Designing a minibinder for a Vibrio helix-turn-helix regulator

The target is a helix-turn-helix transcriptional regulator from Vibrio, possibly a single domain of it.

Target sequence: MSISAKRIKEARMRLGLTQSALGKLLGLNESAASSRINHYEKARHCPPFEFMEKLSRESNTPISCFYESDDTLVEIIQIVHNLPHSKKELILSVLLELNEREKEQKNSNEI

Starting binder: SKELVKEVKEAVEEARKLVEKDPSAKPLQEPRGNLYDAVDNLEKHGELDKEDLEDAIKQLKEIIKDKKLSEEVRNAARQLLELAEKLRKESQ

Modelled complex:
Amino acid sequence: MSISAKRIKEARMRLGLTQSALGKLLGLNESAASSRINHYEKARHCPPFEFMEKLSRESNTPISCFYESDDTLVEIIQIVHNLPHSKKELILSVLLELNEREKEQKNSNEI
Amino acid sequence: SKELVKEVKEAVEEARKLVEKDPSAKPLQEPRGNLYDAVDNLEKHGELDKEDLEDAIKQLKEIIKDKKLSEEVRNAARQLLELAEKLRKESQ
């Protein structure tokens, strides 16, 4: 299964929309909306980047998440995305500290 | 059966309404959507979407086990699960 197909369906579910309703929200022709969304979610067609940009905006989901296979990383990105810049900087500082601790542990085992 | 499909769609609609009025019911959003999609595929193409159905069943079982969720939410999940399992059995 294509990772973007999985992520598109997950975003639709978060929005609480049918395939038809999602297609209409994203500006697809009403007569084809349901079938085009279904084909994207079943990985039968590759969605154009413009579609992914609109979906990213409408679902408040960073576009990179649609192409990320690591479910945990997607969840982290989605949570951080909604935080103010000051909180993002705090999180980065914590991550940098954790990374330094990991390097120190590996170095102490080498001697 | 067509009668079971109607029951499923009614239960899915009730779950949708619950999620609309109660944010704590949001965990029902994905499994009810998966159950809707499974039945919608049956109506449009004559085949129950087994992947969507199994995803719904798994998610509903997780909701029922989650003691942090209200009894109302867990009861809605039990209703949806019962119908989803009947659909699975009929499709075999």
């Amino acid at each position: 299964m294509s990772i973007s197909a999985k992520r598109i369906k997950e975003a639709r579910m978060r929005l609480g929309l049918t395939q038809s309703a999602l297609g209409k929200l994203l500006g697809l022709n009403e007569s084809a909306a349901s079938s085009r969304i279904n084909h994207y979610e079943k990985a039968r067609h590759c969605p154009p980047f413009e579609f992914m940009e609109k979906l990213s905006r409408e679902s408040n989901t960073p576009i990179s998440c649609f192409y990320e296979s690591d479910d945990t990383l997607v969840e982290i990105i989605q949570i951080v995305h909604n935080l103010p810049h000051s909180k993002k900087e705090l999180i980065l500082s914590v991550l940098l500290e954790l990374n330094e601790r990991e390097k120190e542990q590996k170095n102490s085992n080498e001697i | 059966s067509k009668e079971l499909v109607k029951e499923v769609k009614e239960a899915v609609e009730e779950a949708r309404k619950l999620v609309e009025k109660d944010p704590s019911a949001k965990p029902l959003q994905e499994p009810r959507g998966n159950l809707y999609d499974a039945v919608d595929n049956l109506e449009k193409h004559g085949e129950l979407d087994k992947e969507d159905l199994e995803d719904a069943i798994k998610q509903l079982k997780e909701i029922i086990k989650d003691k942090k969720l209200s009894e109302e939410v867990r009861n809605a999940a039990r209703q949806l699960l019962e119908l989803a399992e009947k659909l699975r059995k009929e499709s075999q």

All structures here are computed rather than measured, so every effect on binding is a prediction.

1. What happens when the binder takes two edits, glycine 33 to isoleucine and leucine 80 to isoleucine? The pair is predicted to improve binding greatly, and this design becomes the parent, the one that later edits build on. On the binder's second helix, Gly33 only grazes the target's Met13, whereas Ile33 rests against Met13, Gly16 and Leu17. The pose shifts: binder Asp37 gains contacts with target Thr18 and Gln19 and leaves the like-charged Glu41, while binder Gln29 and Lys44 loosen their contacts. Position 80 has no steady partner, so covering the nonpolar patch is the likelier cause, though neither edit is tested alone.

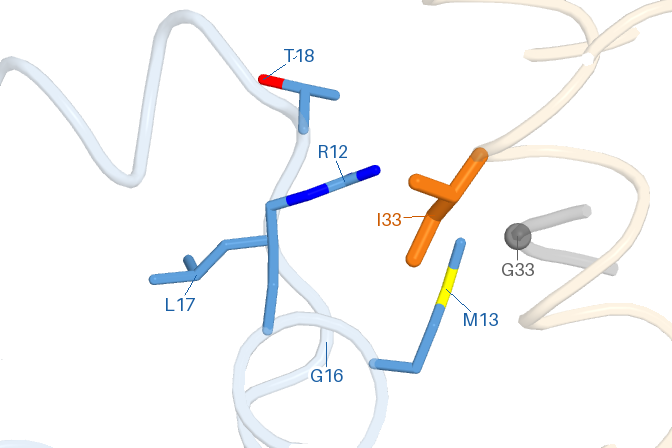
Glycine 33 to isoleucine, with the old residue gray, the new one orange, and target Arg12, Met13, Gly16, Leu17 and Thr18 blue. Here and below, any dashes link polar atoms that lie close in one sampled model; the text counts only contacts that most of the models share.

2. How does the parent respond to glutamine 29 to tyrosine with aspartate 52 to glutamate? It is predicted to bind far more weakly, and both edits are dropped. Tyr29 meets target Gly16, but binder Ile33 loses target Leu17. On the third helix, Glu52 keeps the salt bridge to target Lys9, loses the one to Lys42 and sits near the target's Glu41. Repulsion there may outweigh the new hydrogen bonds to target Gln19 and Ser34.

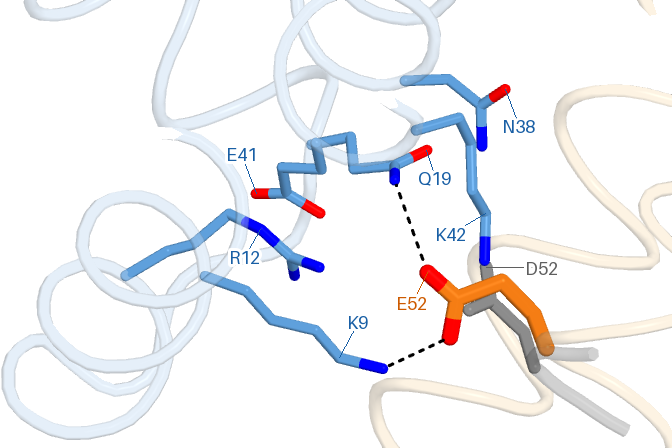
Aspartate 52 to glutamate, among target Lys9, Gln19, Glu41 and Lys42.

3. What about asparagine 34 to aspartate, facing the target's Lys9? This variant underperforms in silico by a wide margin, so the parent stays. The hydrogen bond to Lys9 becomes a salt bridge, but binder Asp55 loses its own bridge to that lysine. Binder Asp49 and Glu51 also lose their bonds to target Asn38 and Lys42, respectively. Despite added hydrogen bonds elsewhere, an attractive local charge pair seems to upset the wider polar network.

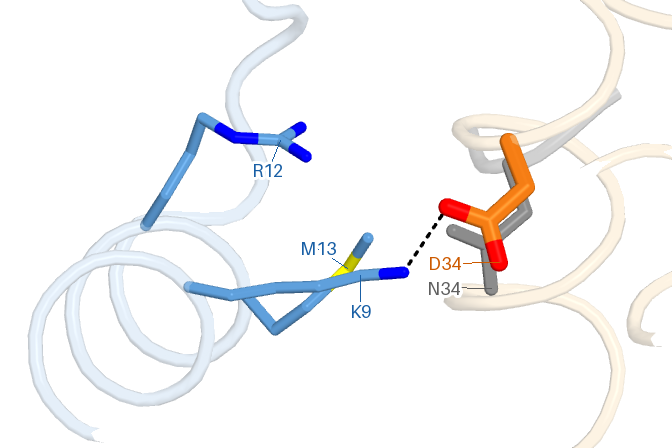
Asparagine 34 to aspartate, beside target Lys9, Arg12 and Met13.

4. What if asparagine 34 to aspartate comes with glutamate 13 to lysine and aspartate 40 to glutamate? The set is predicted to impair binding severely and is discarded. Lys13 has no steady target contact, and Glu40 adds a hydrogen bond to target Ser20. Asp34 again pairs with target Lys9 as binder Asp55 lets go, suggesting that the acids compete. Binder Ile33 also slips off target Leu17.

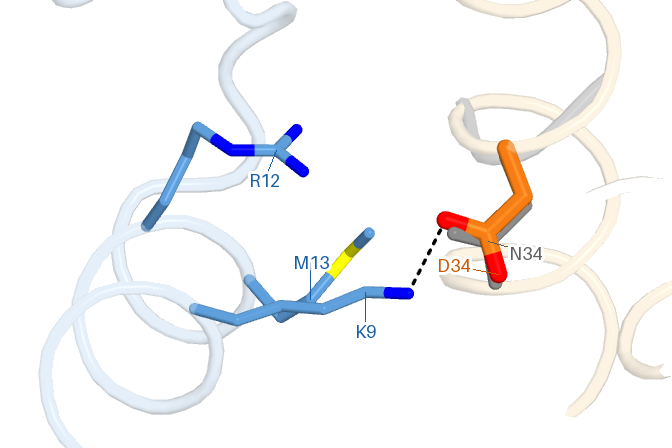
Asparagine 34 to aspartate, with target Lys9, Arg12 and Met13.

5. How do asparagine 34 to glycine, aspartate 52 to leucine and aspartate 55 to glutamate fare together? They underperform heavily in silico, and none is kept. In the parent, each of these positions bonds to target Lys9. Now Gly34 and Glu55 make no lasting contact, and Leu52 merely brushes the target, giving up the bridge to Lys42 too. Leaving Lys9 without polar partners plausibly explains the drop.

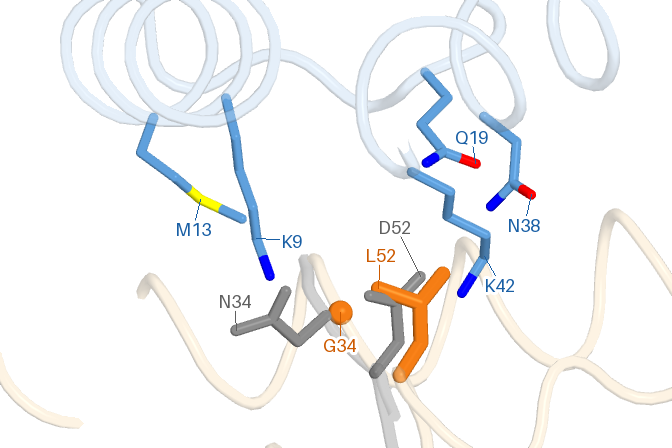
Aspartate 52 to leucine and asparagine 34 to glycine, near target Lys9, Met13 and Lys42.

6. What follows from aspartate 40 to serine, aspartate 49 to glycine and glutamate 51 to leucine? The design is predicted to bind much more weakly and is set aside. It cannot be placed reliably on the target, so only the old contacts offer clues. Asp49, in a binder loop, and Glu51 both pair with target Lys42, and Asp49 also bonds to Asn38. Removing these acids probably frees that part of the interface.

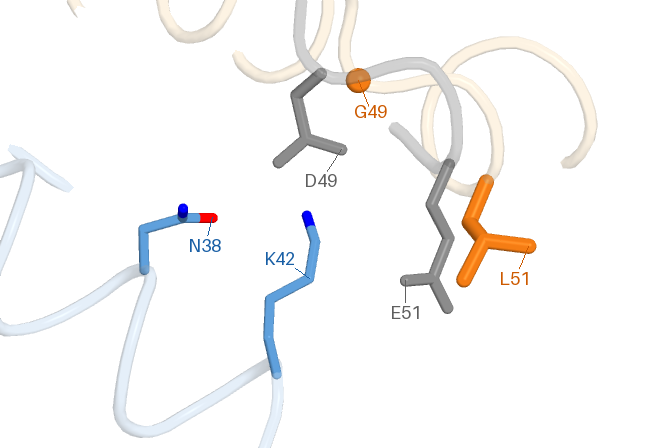
Aspartate 49 to glycine and glutamate 51 to leucine, with target Asn38 and Lys42.

7. Where do asparagine 34 to aspartate, tyrosine 36 to glycine and lysine 44 to serine lead? They are predicted to impair binding greatly, leaving the parent in place. No dependable pose emerges. Glycine removes the ring that lies against target Thr18 and may loosen the helix, while Lys44 has little contact to lose. Asp34 is already costly alone, so the share of the other edits is unknown.

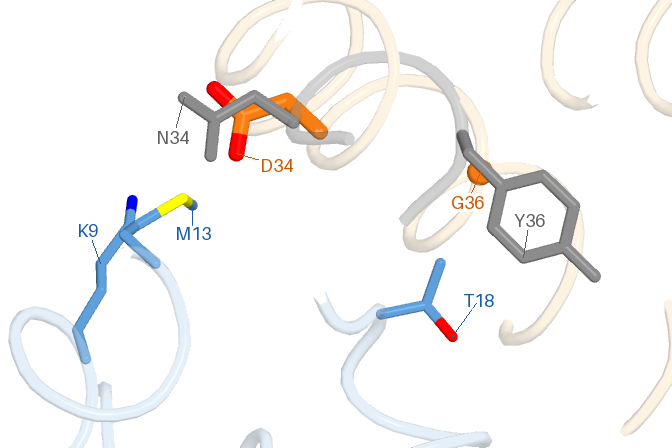
Asparagine 34 to aspartate and tyrosine 36 to glycine, with target Lys9, Met13 and Thr18.

8. What is the effect of asparagine 34 to tryptophan, tyrosine 36 to serine and aspartate 37 to tryptophan? The variant falls far short of the parent in silico and is dropped. Its placement is uncertain. In the parent, Asp37 forms a salt bridge with target Arg12 and a hydrogen bond to the backbone of Gln19. Tryptophan cannot supply that charge, and bulky rings at both 34 and 37 may crowd the surface.

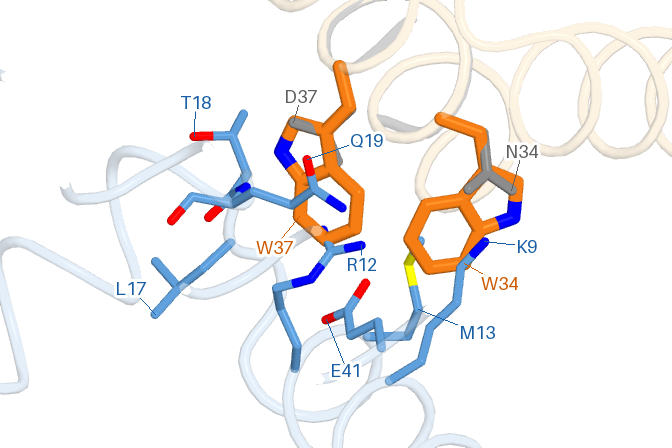
Aspartate 37 and asparagine 34 to tryptophan, overlaid on the parent's pose, with target Lys9, Arg12, Thr18 and Gln19.

9. What does aspartate 52 to tyrosine do by itself? It is predicted to improve binding, and the variant becomes the parent. The salt bridges to target Lys9 and Lys42 vanish, but Tyr52 lies against both lysines and hydrogen-bonds to target Glu41. Lysine has a long hydrocarbon stem that can support a ring, and a hydroxyl likely suits the neighboring glutamate better than another acid does.

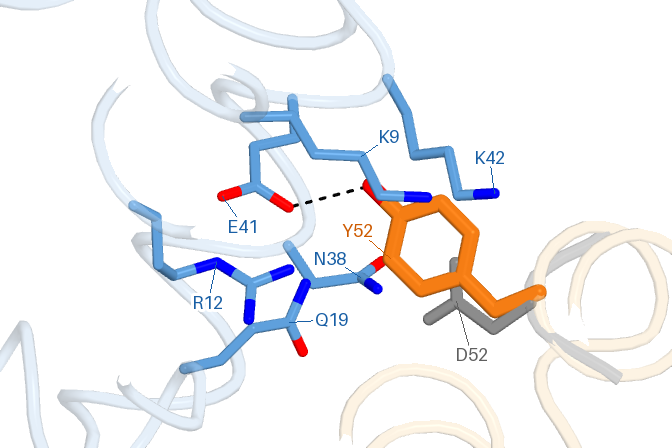
Aspartate 52 to tyrosine, among target Lys9, Glu41 and Lys42.

10. How does asparagine 41 to methionine fare alongside tyrosine 52 to glutamine? This design is predicted to bind far more weakly, so the parent stands. Binder Met41 trades a hydrogen bond to target Gln19 for contact with Asn38. Gln52 bonds to Gln19 but loses the tyrosine's contacts with target Lys9, Glu41 and Lys42. The missing ring is a reasonable suspect, although this step cannot separate the edits.

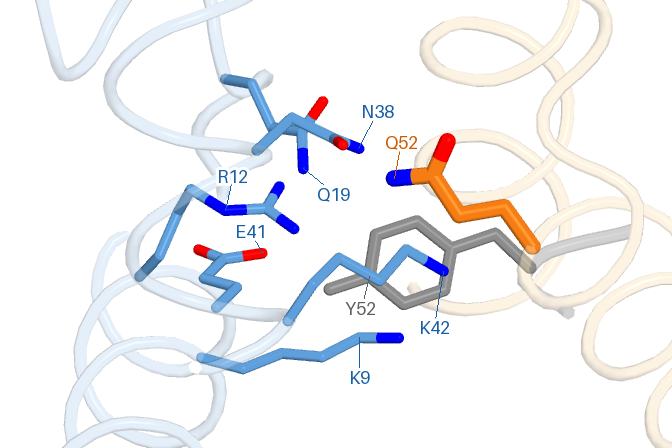
Tyrosine 52 to glutamine, with target Lys9, Gln19, Glu41 and Lys42.

11. What comes of isoleucine 33 to methionine, tyrosine 36 to phenylalanine and aspartate 40 to leucine? They underperform sharply in silico and are not carried forward. With no trustworthy pose, there are no new contacts to explain why. Flexible methionine may fit the target's Met13, Gly16 and Leu17 less well, or leucine may be poorly suited to its polar Ser20 and Ser34.

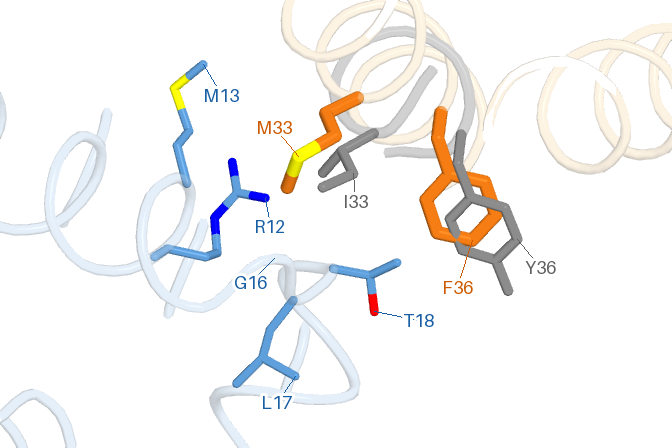
Isoleucine 33 to methionine and tyrosine 36 to phenylalanine, with target Met13, Gly16, Leu17 and Thr18.

12. And what of arginine 32 to leucine, aspartate 40 to glutamate and asparagine 41 to methionine? The result is predicted to bind more tightly, and all three edits enter the parent. Met41 gives up the hydrogen bond to target Gln19 and settles against Ser35 and Asn38. Leu32 has no steady partner, and Glu40 only skims the target's serines, as aspartate does. Binder Arg16 gains a hydrogen bond to the backbone of target Gly16. No single edit can claim the gain, but it suggests that Gln52 is the main liability in step 10.

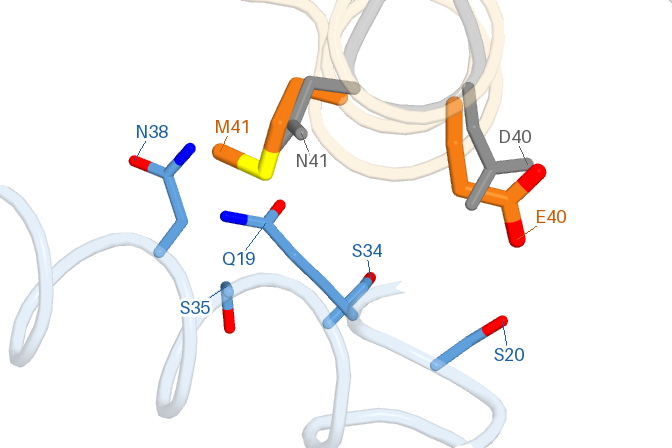
Asparagine 41 to methionine and aspartate 40 to glutamate, with target Gln19, Ser20, Ser34, Ser35 and Asn38.

13. What happens with tyrosine 36 to phenylalanine alone? Predicted binding is about the same, and the parent keeps its tyrosine. Either ring leans on target Thr18, so the hydroxyl appears dispensable. This hints that the loss in step 11 comes from the other edits.

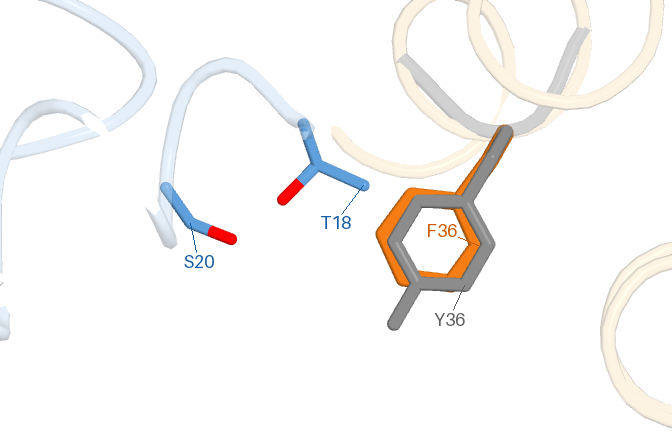
Tyrosine 36 to phenylalanine, beside target Thr18 and Ser20.

14. How do glutamate 30 to aspartate and glutamate 51 to leucine affect the design? They are predicted to impair binding, and neither is retained. Asp30 still touches target Met13, while Leu51 stays against target Lys42 without a salt bridge. Losing that charge pair is the more visible explanation, though the shorter side chain at 30 could contribute.

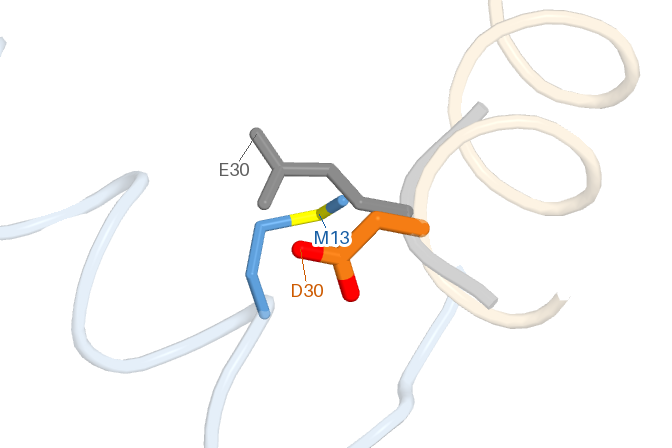
Glutamate 30 to aspartate, beside target Met13.

15. What results from histidine 45 to leucine plus aspartate 49 to alanine? The variant greatly underperforms in silico, and the parent remains. No reliable pose is found. In the parent, His45 hydrogen-bonds to target Ser34 and touches Ser35, while Asp49 engages target Asn38 and Lys42. Neither replacement side chain can make those polar bonds, which probably accounts for the loss.

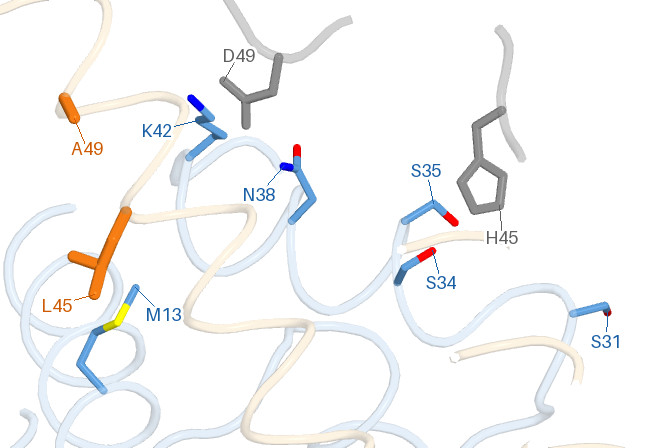
Histidine 45 to leucine and aspartate 49 to alanine, overlaid on the parent's pose, with target Ser34, Ser35, Asn38 and Lys42.

16. What if the edits are glutamine 29 to glutamate, asparagine 34 to histidine and methionine 41 to aspartate? Much weaker binding is predicted, and the set is dropped. The pose is too uncertain to read. A short, charged aspartate seems unlikely to reproduce methionine's fit against target Ser35 and Asn38, and histidine may miss the bond to target Lys9.

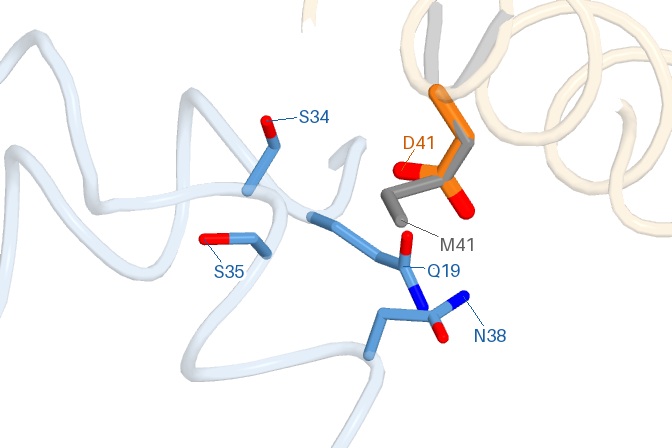
Methionine 41 to aspartate, overlaid on the parent's pose, with target Gln19, Ser34, Ser35 and Asn38.

17. How does the binder take isoleucine 33 to serine, aspartate 37 to asparagine and tyrosine 52 to aspartate? It is predicted to bind far more weakly, so the parent is unchanged. The variant finds no convincing placement. It removes the nonpolar cover on target Met13, the charge facing Arg12 and the ring against Lys9 and Lys42, any of which could matter.

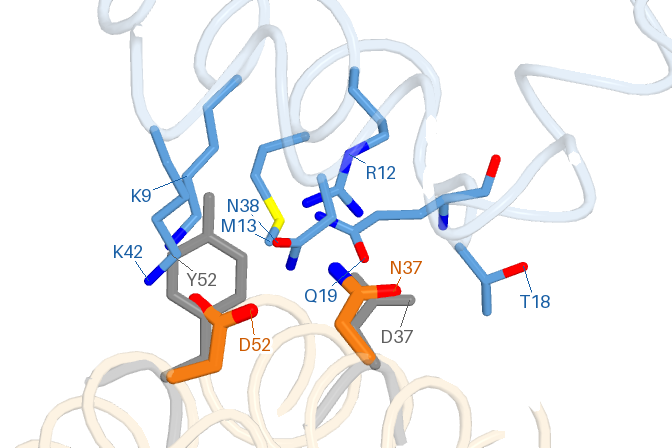
Tyrosine 52 to aspartate and aspartate 37 to asparagine, overlaid on the parent's pose, with target Lys9, Arg12, Gln19 and Lys42.

18. What does exchanging one ring for another, tyrosine 52 to histidine, do? The edit is predicted to impair binding greatly and is not kept. His52 hydrogen-bonds to target Lys9 but loses the close fit against both lysines and the bond to Glu41. The site seems to favor tyrosine's particular combination of size and a far-reaching hydroxyl.

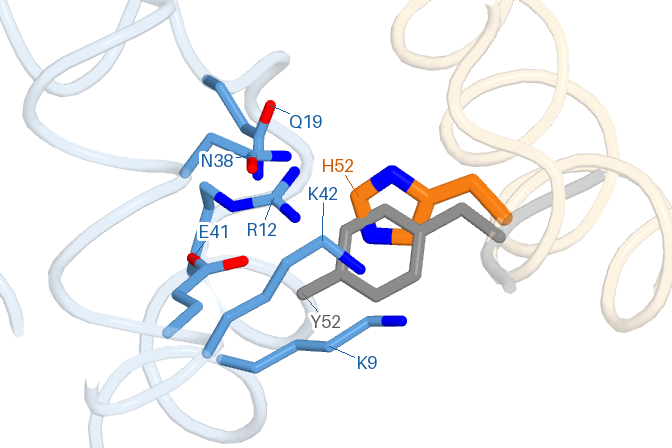
Tyrosine 52 to histidine, among target Lys9, Glu41 and Lys42.

The best design comes from step 12 and far outperforms the start in silico, with a confidently modelled interface. It carries Leu32, Ile33, Glu40, Met41, Tyr52 and Ile80.

Final binder: SKELVKEVKEAVEEARKLVEKDPSAKPLQEPLINLYDAVEMLEKHGELDKEYLEDAIKQLKEIIKDKKLSEEVRNAARQILELAEKLRKESQ

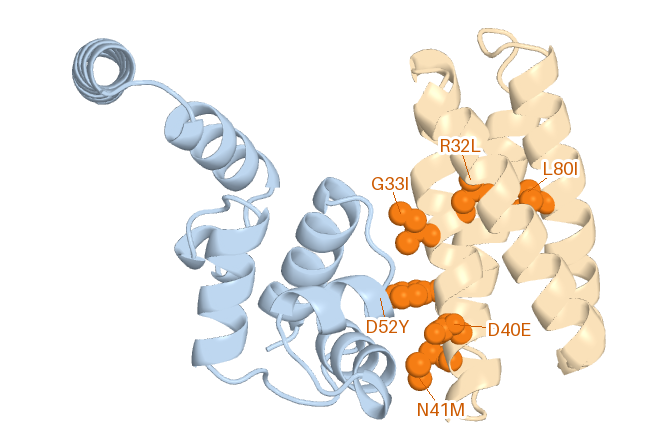
The final complex, with the target pale blue, the binder pale orange and side chains that differ from the start as orange spheres.

The predictions favor a binder whose second helix sets a branched nonpolar side chain at 33 against the target's Met13, Gly16 and Leu17. Nearby, they favor a neutral asparagine at 34 for target Lys9, tyrosine or phenylalanine at 36 for Thr18, and aspartate at 37 for Arg12 and the Gln19 backbone. Binder Met41 and His45 cover the target's Ser34, Ser35 and Asn38. Tyrosine at 52 fits among target Lys9, Glu41 and Lys42, while binder acids at 49, 51 and 55 pair with those lysines. The evidence is most direct at 34, 36 and 52, where edits are tested alone.

The predictions disfavor aspartate at 34, replacing Tyr52, and stripping the acids that face the target's lysines and Arg12. Judge a new salt bridge by its effect on the whole modelled interface, since it can cost more than it adds.